Designing a nanobody against an Acidobacteriota cupin

The starting design is a nanobody (VHH) of 122 residues, and its target is a cupin from Acidobacteriota.

Target sequence: MKDEQNTNKPEWLESLDAVIAAPEHHKVLLENERVRVLDTRITPGASTPVHTHRWSSVLYILGMSNFVRFDADGNVVFDSRTAQGLPPAGTILWSPPLPAHFVKNVGDGEIRVISVELKD

Starting design: QVQLVETGGGLVQAGGSLRLSCAASGNISNIFKMGWYRQAPGKQRELVAAITNGGLKKYADSVQGRFTISRDNAKNAVYLQMNSLTPEDTAVYFCNARRIDESRGFKPVDYWGQGTQVTVSS

Computed backbone of the complex, before any changes:
């Protein structure tokens, strides 16, 4: 039996985890049995590979730029340019788990977010 | 534009194996998914397998467990290992690449290869 053969729930396959599927964009700063802390970076014009975030997380914004989030089929699910501004550095947000998606930085600055992922 | 070149088709006896390859060239930025579709005479083109640049795989029910898709992101290439072939697998196999079109509101756009014939004899 192989995990790639749909023997696991597809949305939370380990191979799609953010640090495995998109390692250039997610660095682990700390990890134990309760939390994983990621330094997330997306430079202007860059797109992440398709990946998941299986755990809920607390996000600390270090820098934000306009971005577009897509589902695994390439449909736009969020475009920051339609919102009333970007969260400034120092903003703290809650994020639920995110199924398979990818993000393109369409602005001029680096997106940088520290996330504290809460393992169940 | 994106150009897709398939190789690896041919004639094989039932129970045998083939490996298809497809390489993408041209405007390959923002290709986030590649895959294989097939079309038998008198039938509609159907998905066989697809894989994203992050490794998310999807298979048609009829090939699950017999076919394996893989991808080499550095080469912009996708491969389909086809095992335990039956005559029902006989079709023209088309490589597909799906790309985000930034000029059209980030809509996905599909590109297709010319197709490669796979014939499975009984």
């Amino acid at each position: 039996m192989k995990d790639e053969q749909n023997t696991n729930k597809p949305e939370w396959l380990e191979s799609l985890d953010a640090v495995i599927a998109a390692p250039e964009h997610h660095k682990v700063l700390l990890e134990n049995e309760r939390v994983r802390v990621l330094d997330t970076r997306i430079t202007p014009g860059a797109s992440t590979p398709v990946h998941t975030h299986r755990w809920s997380s607390v996000l600390y914004i270090l820098g934000m730029s306009n971005f577009v989030r897509f589902d695994a089929d390439g449909n736009v699910v969020f475009d920051s340019r339609t919102a009333q501004g970007l969260p400034p550095a120092g903003t703290i947000l809650w994020s639920p788990p995110l199924p398979a998606h990818f993000v393109k930085n369409v602005g001029d600055g680096e997106i940088r977010v520290i996330s504290v992922e809460l393992k169940d | 534009q994106v150009q897709l070149v398939e190789t690896g088709g041919g004639l094989v006896q039932a129970g045998g194996s083939l490996r298809l390859s497809c390489a993408a060239s041209g405007n390959i930025s923002n290709i986030f998914k590649m895959g294989w579709y097939r079309q038998a005479p008198g039938k509609q083109r159907e998905l066989v397998a697809a894989i994203t640049n992050g490794g998310l795989k999807k298979y048609a029910d009829s090939v699950q467990g017999r076919f394996t898709i893989s991808r080499d992101n550095a080469k912009n290439a996708v491969y389909l290992q086809m095992n335990s072939l039956t005559p029902e697998d006989t079709a023209v196999y088309f490589c597909n690449a799906r790309r985000i079109d930034e000029s059209r509101g980030f809509k996905p756009v599909d590109y297709w290869g010319q197709g490669t014939q796979v014939t499975v004899s009984s």

All structures here are computer models, and all effects on binding are predicted from them, not measured. Residues are numbered sequentially along each chain, without an antibody numbering scheme.

The nanobody meets the target with all three CDR loops. In CDR1, Phe32 rests against target Asp73, Gly74 and Phe102, while Lys33 forms a salt bridge with that aspartate. In CDR2, Thr52 touches target Val50 and Leu56 touches target Leu16. Binder Asn53 lies against target Pro49 and hydrogen-bonds to the Val50 backbone.

In CDR3, Ile100 covers target Phe70, Gly74 and Phe102, and Glu102 pairs with target Lys104. Binder Phe106 sits among target Val68, Phe70, Arg81 and Val106, and binder Pro108 meets target Gly74. Each candidate is made from and compared with the best design so far, called the working design.

1. Phe106→Trp is predicted to be a large loss for binding. The CDR3 phenylalanine occupies a mostly hydrophobic patch, whereas the tryptophan variant cannot be placed reliably on the target. The patch may fit a plain phenyl ring too closely to accept an indole. Phe106 stays.

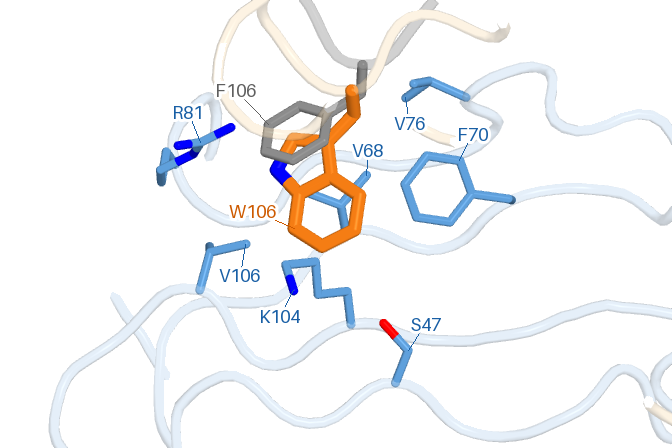
Phe106→Trp overlaid on the earlier pose, with the old side chain gray, the new one orange, and target residues including Val68, Phe70 and Arg81 blue. Each close-up shows one of several predicted models, with close polar atoms joined by dashes; the text goes by what most predictions agree on, which may be fewer bonds.

2. In simulations of the complex, the Gly54→Asp + Gly105→Pro variant is predicted to bind far less favorably than the working design. Gly54 in CDR2 grazes target Ser15, Leu16, Ala21, Pro49 and Val50, and Gly105 in CDR3 grazes target Val76. The variant has no dependable pose. Either replacement could crowd the interface or restrict a backbone that needs glycine's freedom, and both are dropped.

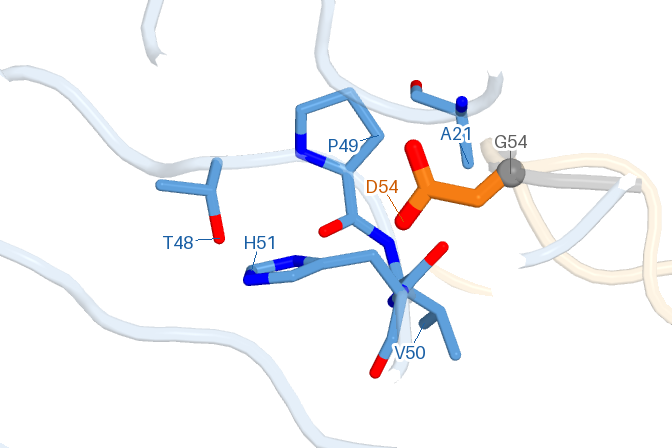
Gly54→Asp overlaid on the earlier pose, near target Ala21, Pro49 and Val50.

3. The Phe32→Leu + Tyr59→Lys variant's predicted engagement with the target fades sharply. Binder Phe32 lies against the target's Asp73 loop and Phe102, while binder Tyr59 has no lasting contact. Losing the ring at 32 is a plausible cause, but the edits come together and the new pose is uncertain. Neither is kept.

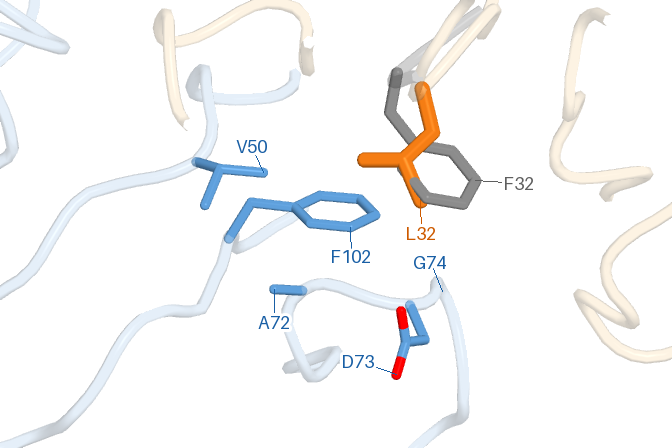
Phe32→Leu beside target Asp73, Gly74 and Phe102.

4. Gly55→Tyr is a predicted gain for binding. This CDR2 position only brushes target Leu16, both as glycine and as tyrosine, so the contacts do not explain the improvement. Tyr55 enters the working design.

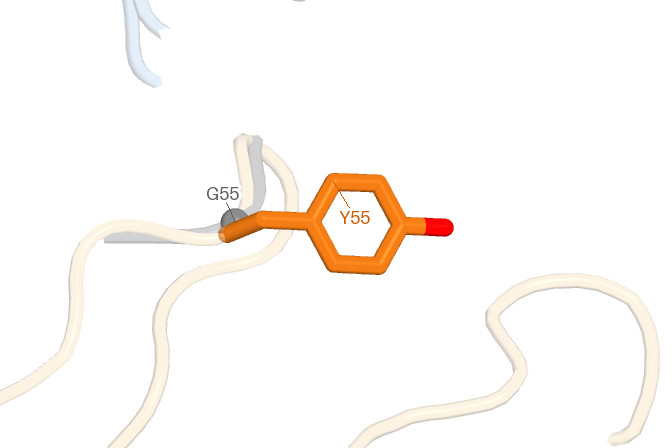
Gly55→Tyr, with no target residue near enough to be drawn.

5. In the modelled complex, the Ile100→Phe variant binds much less favorably than the working design. Isoleucine fits against target Phe70, Gly74 and Phe102, but with phenylalanine no convincing arrangement emerges. Aromatic neighbors do not guarantee room for another ring, and this site may prefer isoleucine's compact, β-branched shape. Ile100 stays.

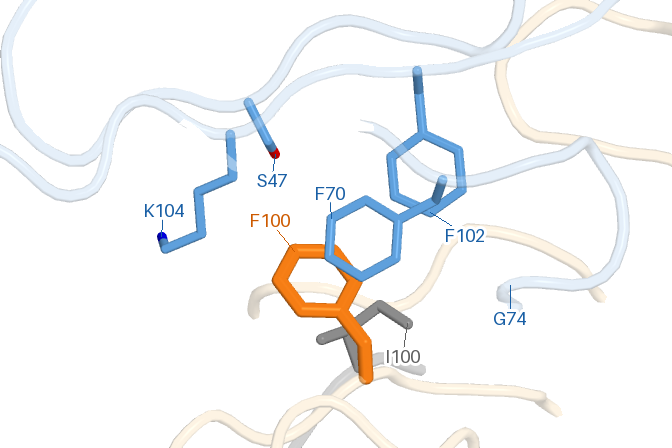
Ile100→Phe beside target Phe70, Gly74 and Phe102.

6. With Lys33→Pro + Ile100→Phe, engagement with the target is expected to fade greatly. The nanobody adopts a different pose. Position 33 trades its salt bridge with target Asp73 for contact with target Pro88, and position 100 leaves the aromatic patch for target Leu86 and Pro87. Proline cannot supply lysine's charge, but its share of the loss is unclear because Ile100→Phe is already damaging alone. Both edits are discarded.

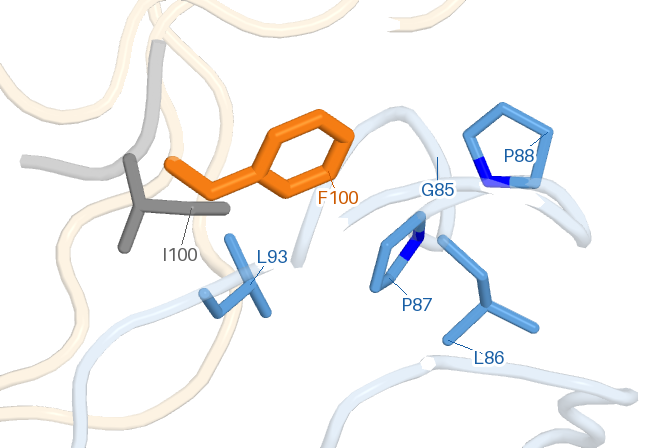
Ile100→Phe near target Leu86, Pro87 and Pro88, with the old binder overlaid on the new pose.

7. Asn30→Asp is a computed gain for binding. The CDR1 asparagine only skims target Ser47 and Lys104, whereas aspartate hydrogen-bonds to the serine and lies against the lysine in a salt bridge. A carboxylate suits this pairing of a hydroxyl and a positive charge without adding bulk. The benefit apparently outweighs two costs: binder Glu102 loses its packing and salt bridge with Lys104, and binder Ile100 loses target Gly74. Asp30 is carried forward alongside Tyr55.

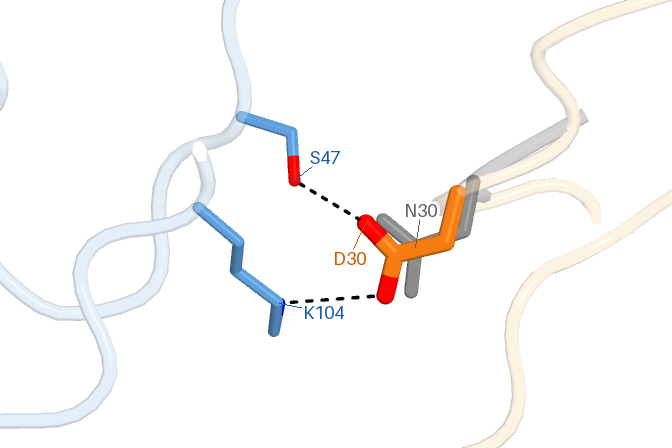
Asn30→Asp with target Ser47 and Lys104.

8. The Lys33→Arg + Tyr55→Trp variant is predicted to bind more favorably than the working design. Arginine preserves the salt bridge to target Asp73. Where tyrosine merely brushed target Leu16, tryptophan settles against Ala21 in a target helix. The broader ring may bury more nonpolar surface, and the guanidinium may pair better with aspartate, but neither edit can be credited alone. Both join the working design.

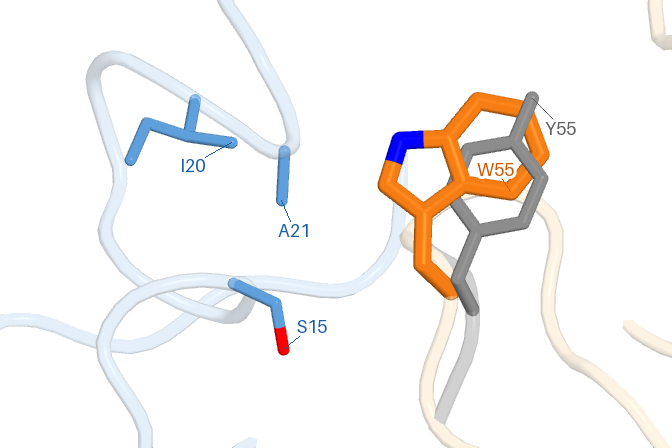
Tyr55→Trp with target Ser15, Ile20 and Ala21.

9. The Asn53→Tyr variant's modelled engagement with the target falls steeply. Tyrosine keeps contact with target Pro49 and adds Thr48, but it lacks asparagine's hydrogen bond to the target Val50 backbone. Binder Trp55 also loses its contact with target Ala21. Extra packing seems a poor exchange for a small, well-placed polar group, and Asn53 stays.

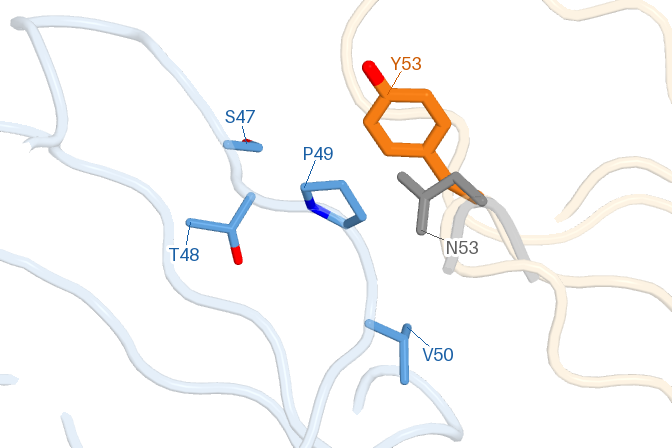
Asn53→Tyr beside target Thr48, Pro49 and Val50.

10. Phe32→Asn + Gly54→Met is a large predicted loss for binding. One edit replaces the ring beside target Phe102 with a small amide, and the other puts a long side chain near target Pro49 and Val50. The resulting pose is too uncertain to show which matters more, and both are rejected.

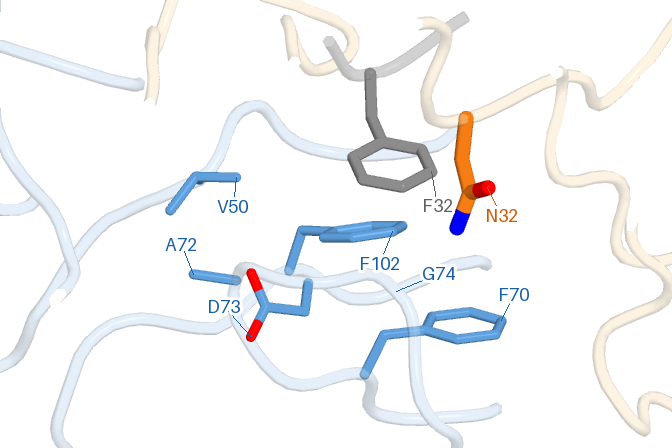
Phe32→Asn with target Asp73, Gly74 and Phe102.

11. In the modelled complex, the Gly54→Glu + Trp55→Val variant binds far less favorably than the working design. Glutamate holds none of glycine's light contacts, and valine touches target Ser15 where tryptophan touched Ala21. A side chain at 54 may disturb how CDR2 sits, and losing the indole may add to the cost. The working design is unchanged.

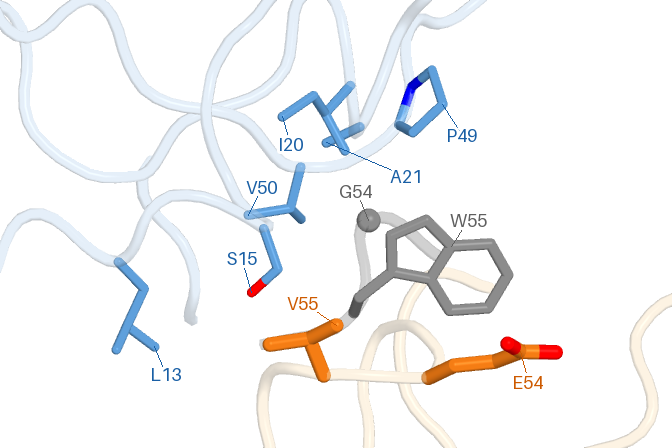
Gly54→Glu + Trp55→Val near target Ser15, Ala21, Pro49 and Val50.

12. With Gly54→Met alone, predicted engagement fades sharply. Glycine's close approach to the target gives way to a complex that cannot be modelled with confidence. This suggests that the position needs glycine's small size or backbone flexibility. The edit could also account for the loss in candidate 10, leaving the effect of Phe32→Asn unknown. Gly54 stays.

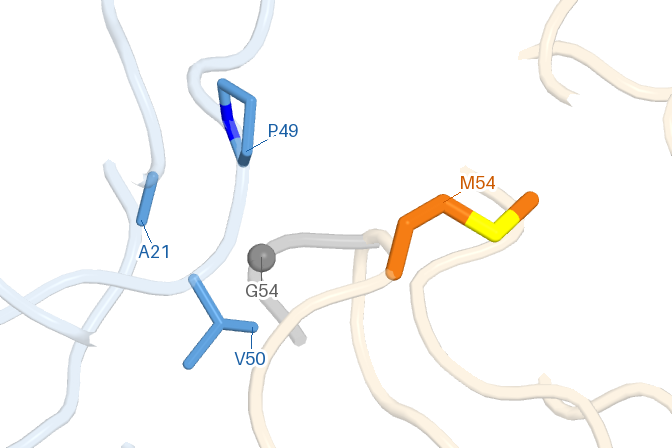
Gly54→Met overlaid on the earlier pose, beside target Ala21, Pro49 and Val50.

13. Ile100→Tyr + Phe106→Leu is computed to be a large loss for binding. In the working design, Ile100 contacts target Phe70 and Phe102, and Phe106 now contacts target Val68, Phe70, Lys104 and Val106. The variant finds no reliable placement. Enlarging one side chain while shrinking the other probably spoils the fit around Phe70, though their effects cannot be separated. Neither is retained.

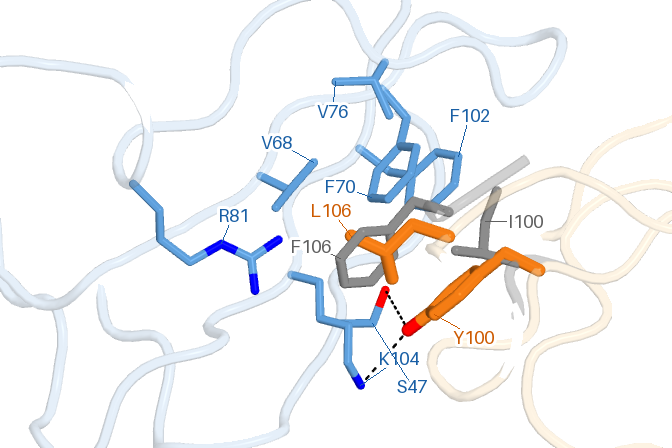
Ile100→Tyr + Phe106→Leu with target Val68, Phe70, Phe102 and Lys104.

14. In simulations, the Thr52→Ile + Phe106→Tyr variant is predicted to bind much less favorably than the working design. Both positions keep their target partners, Val50 for 52 and the patch around Phe70 for 106. The pose shifts, and binder Asn53 and Trp55 even gain packing against target Val50 and Ser15, respectively. These contacts do not account for the loss, although burying tyrosine's hydroxyl could be costly. The pair is dropped.

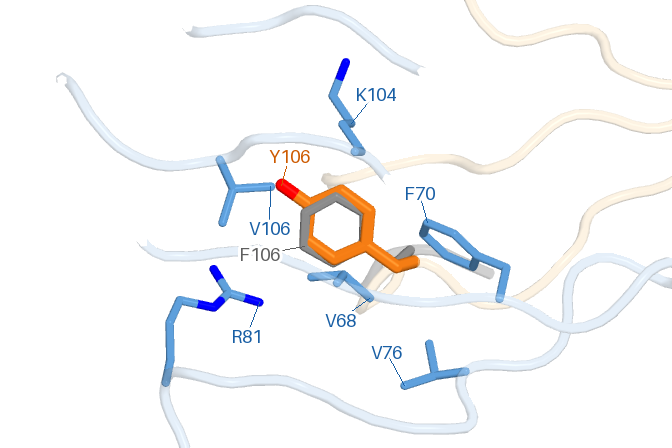
Phe106→Tyr among target Val68, Phe70, Lys104 and Val106.

15. The Gly54→Val + Ile100→Leu variant's engagement is predicted to weaken greatly. Valine adds bulk where glycine skims the target, and leucine moves the branch point of the side chain facing target Phe70 and Phe102. No trustworthy pose results. Replacing Gly54 may be sufficient to explain this, so leucine's own effect remains open. Neither edit is kept.

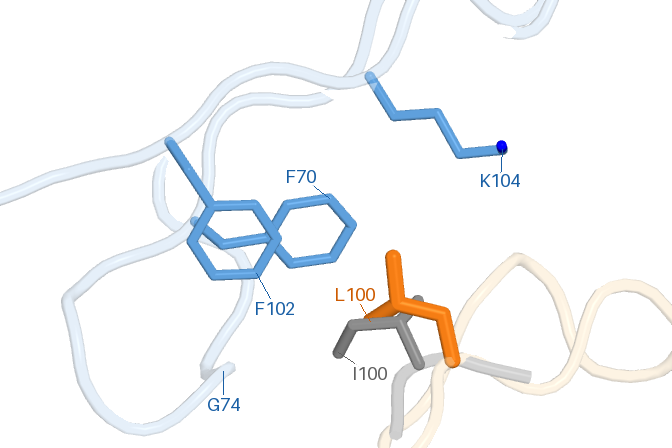
Ile100→Leu beside target Phe70, Gly74 and Phe102.

The best design overall is candidate 8, which differs from the start by Asn30→Asp + Lys33→Arg + Gly55→Trp. It is predicted to bind far better than the starting design, and its interface is modelled with confidence.

Final design: QVQLVETGGGLVQAGGSLRLSCAASGNISDIFRMGWYRQAPGKQRELVAAITNGWLKKYADSVQGRFTISRDNAKNAVYLQMNSLTPEDTAVYFCNARRIDESRGFKPVDYWGQGTQVTVSS

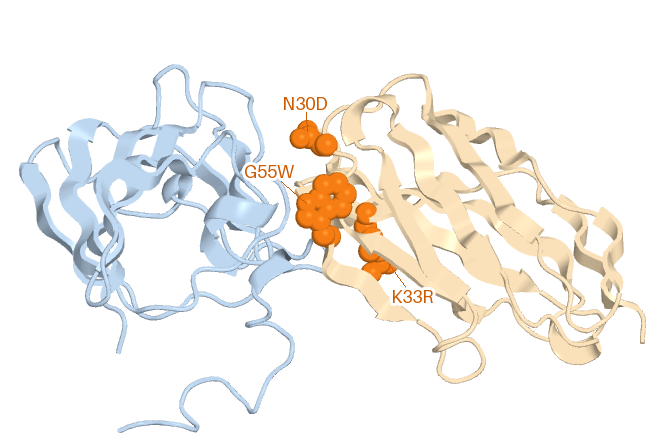
The whole final complex, with the target pale blue, the binder pale orange, and side chains that differ from the start as orange spheres.

Against this target, the predictions favor a closely fitted hydrophobic center, with binder Phe32, Ile100 and Phe106 covering the surface around target Phe70 and Phe102. Around it they favor complementary charges: an acid at binder 30 for target Ser47 and Lys104, and a base at binder 33 for target Asp73. Binder Glu102 pairs with target Arg81 in the final model. In CDR2, they favor a small polar Asn53 for the target Val50 backbone, glycine at 54, and a large aromatic at 55 near target Ala21.

The predictions argue most directly against a side chain at binder 54 and against bulkier aromatic replacements at 53, 100 or 106. Replacing Phe32 or removing the charge at 33 also looks risky, although that evidence comes only from paired edits.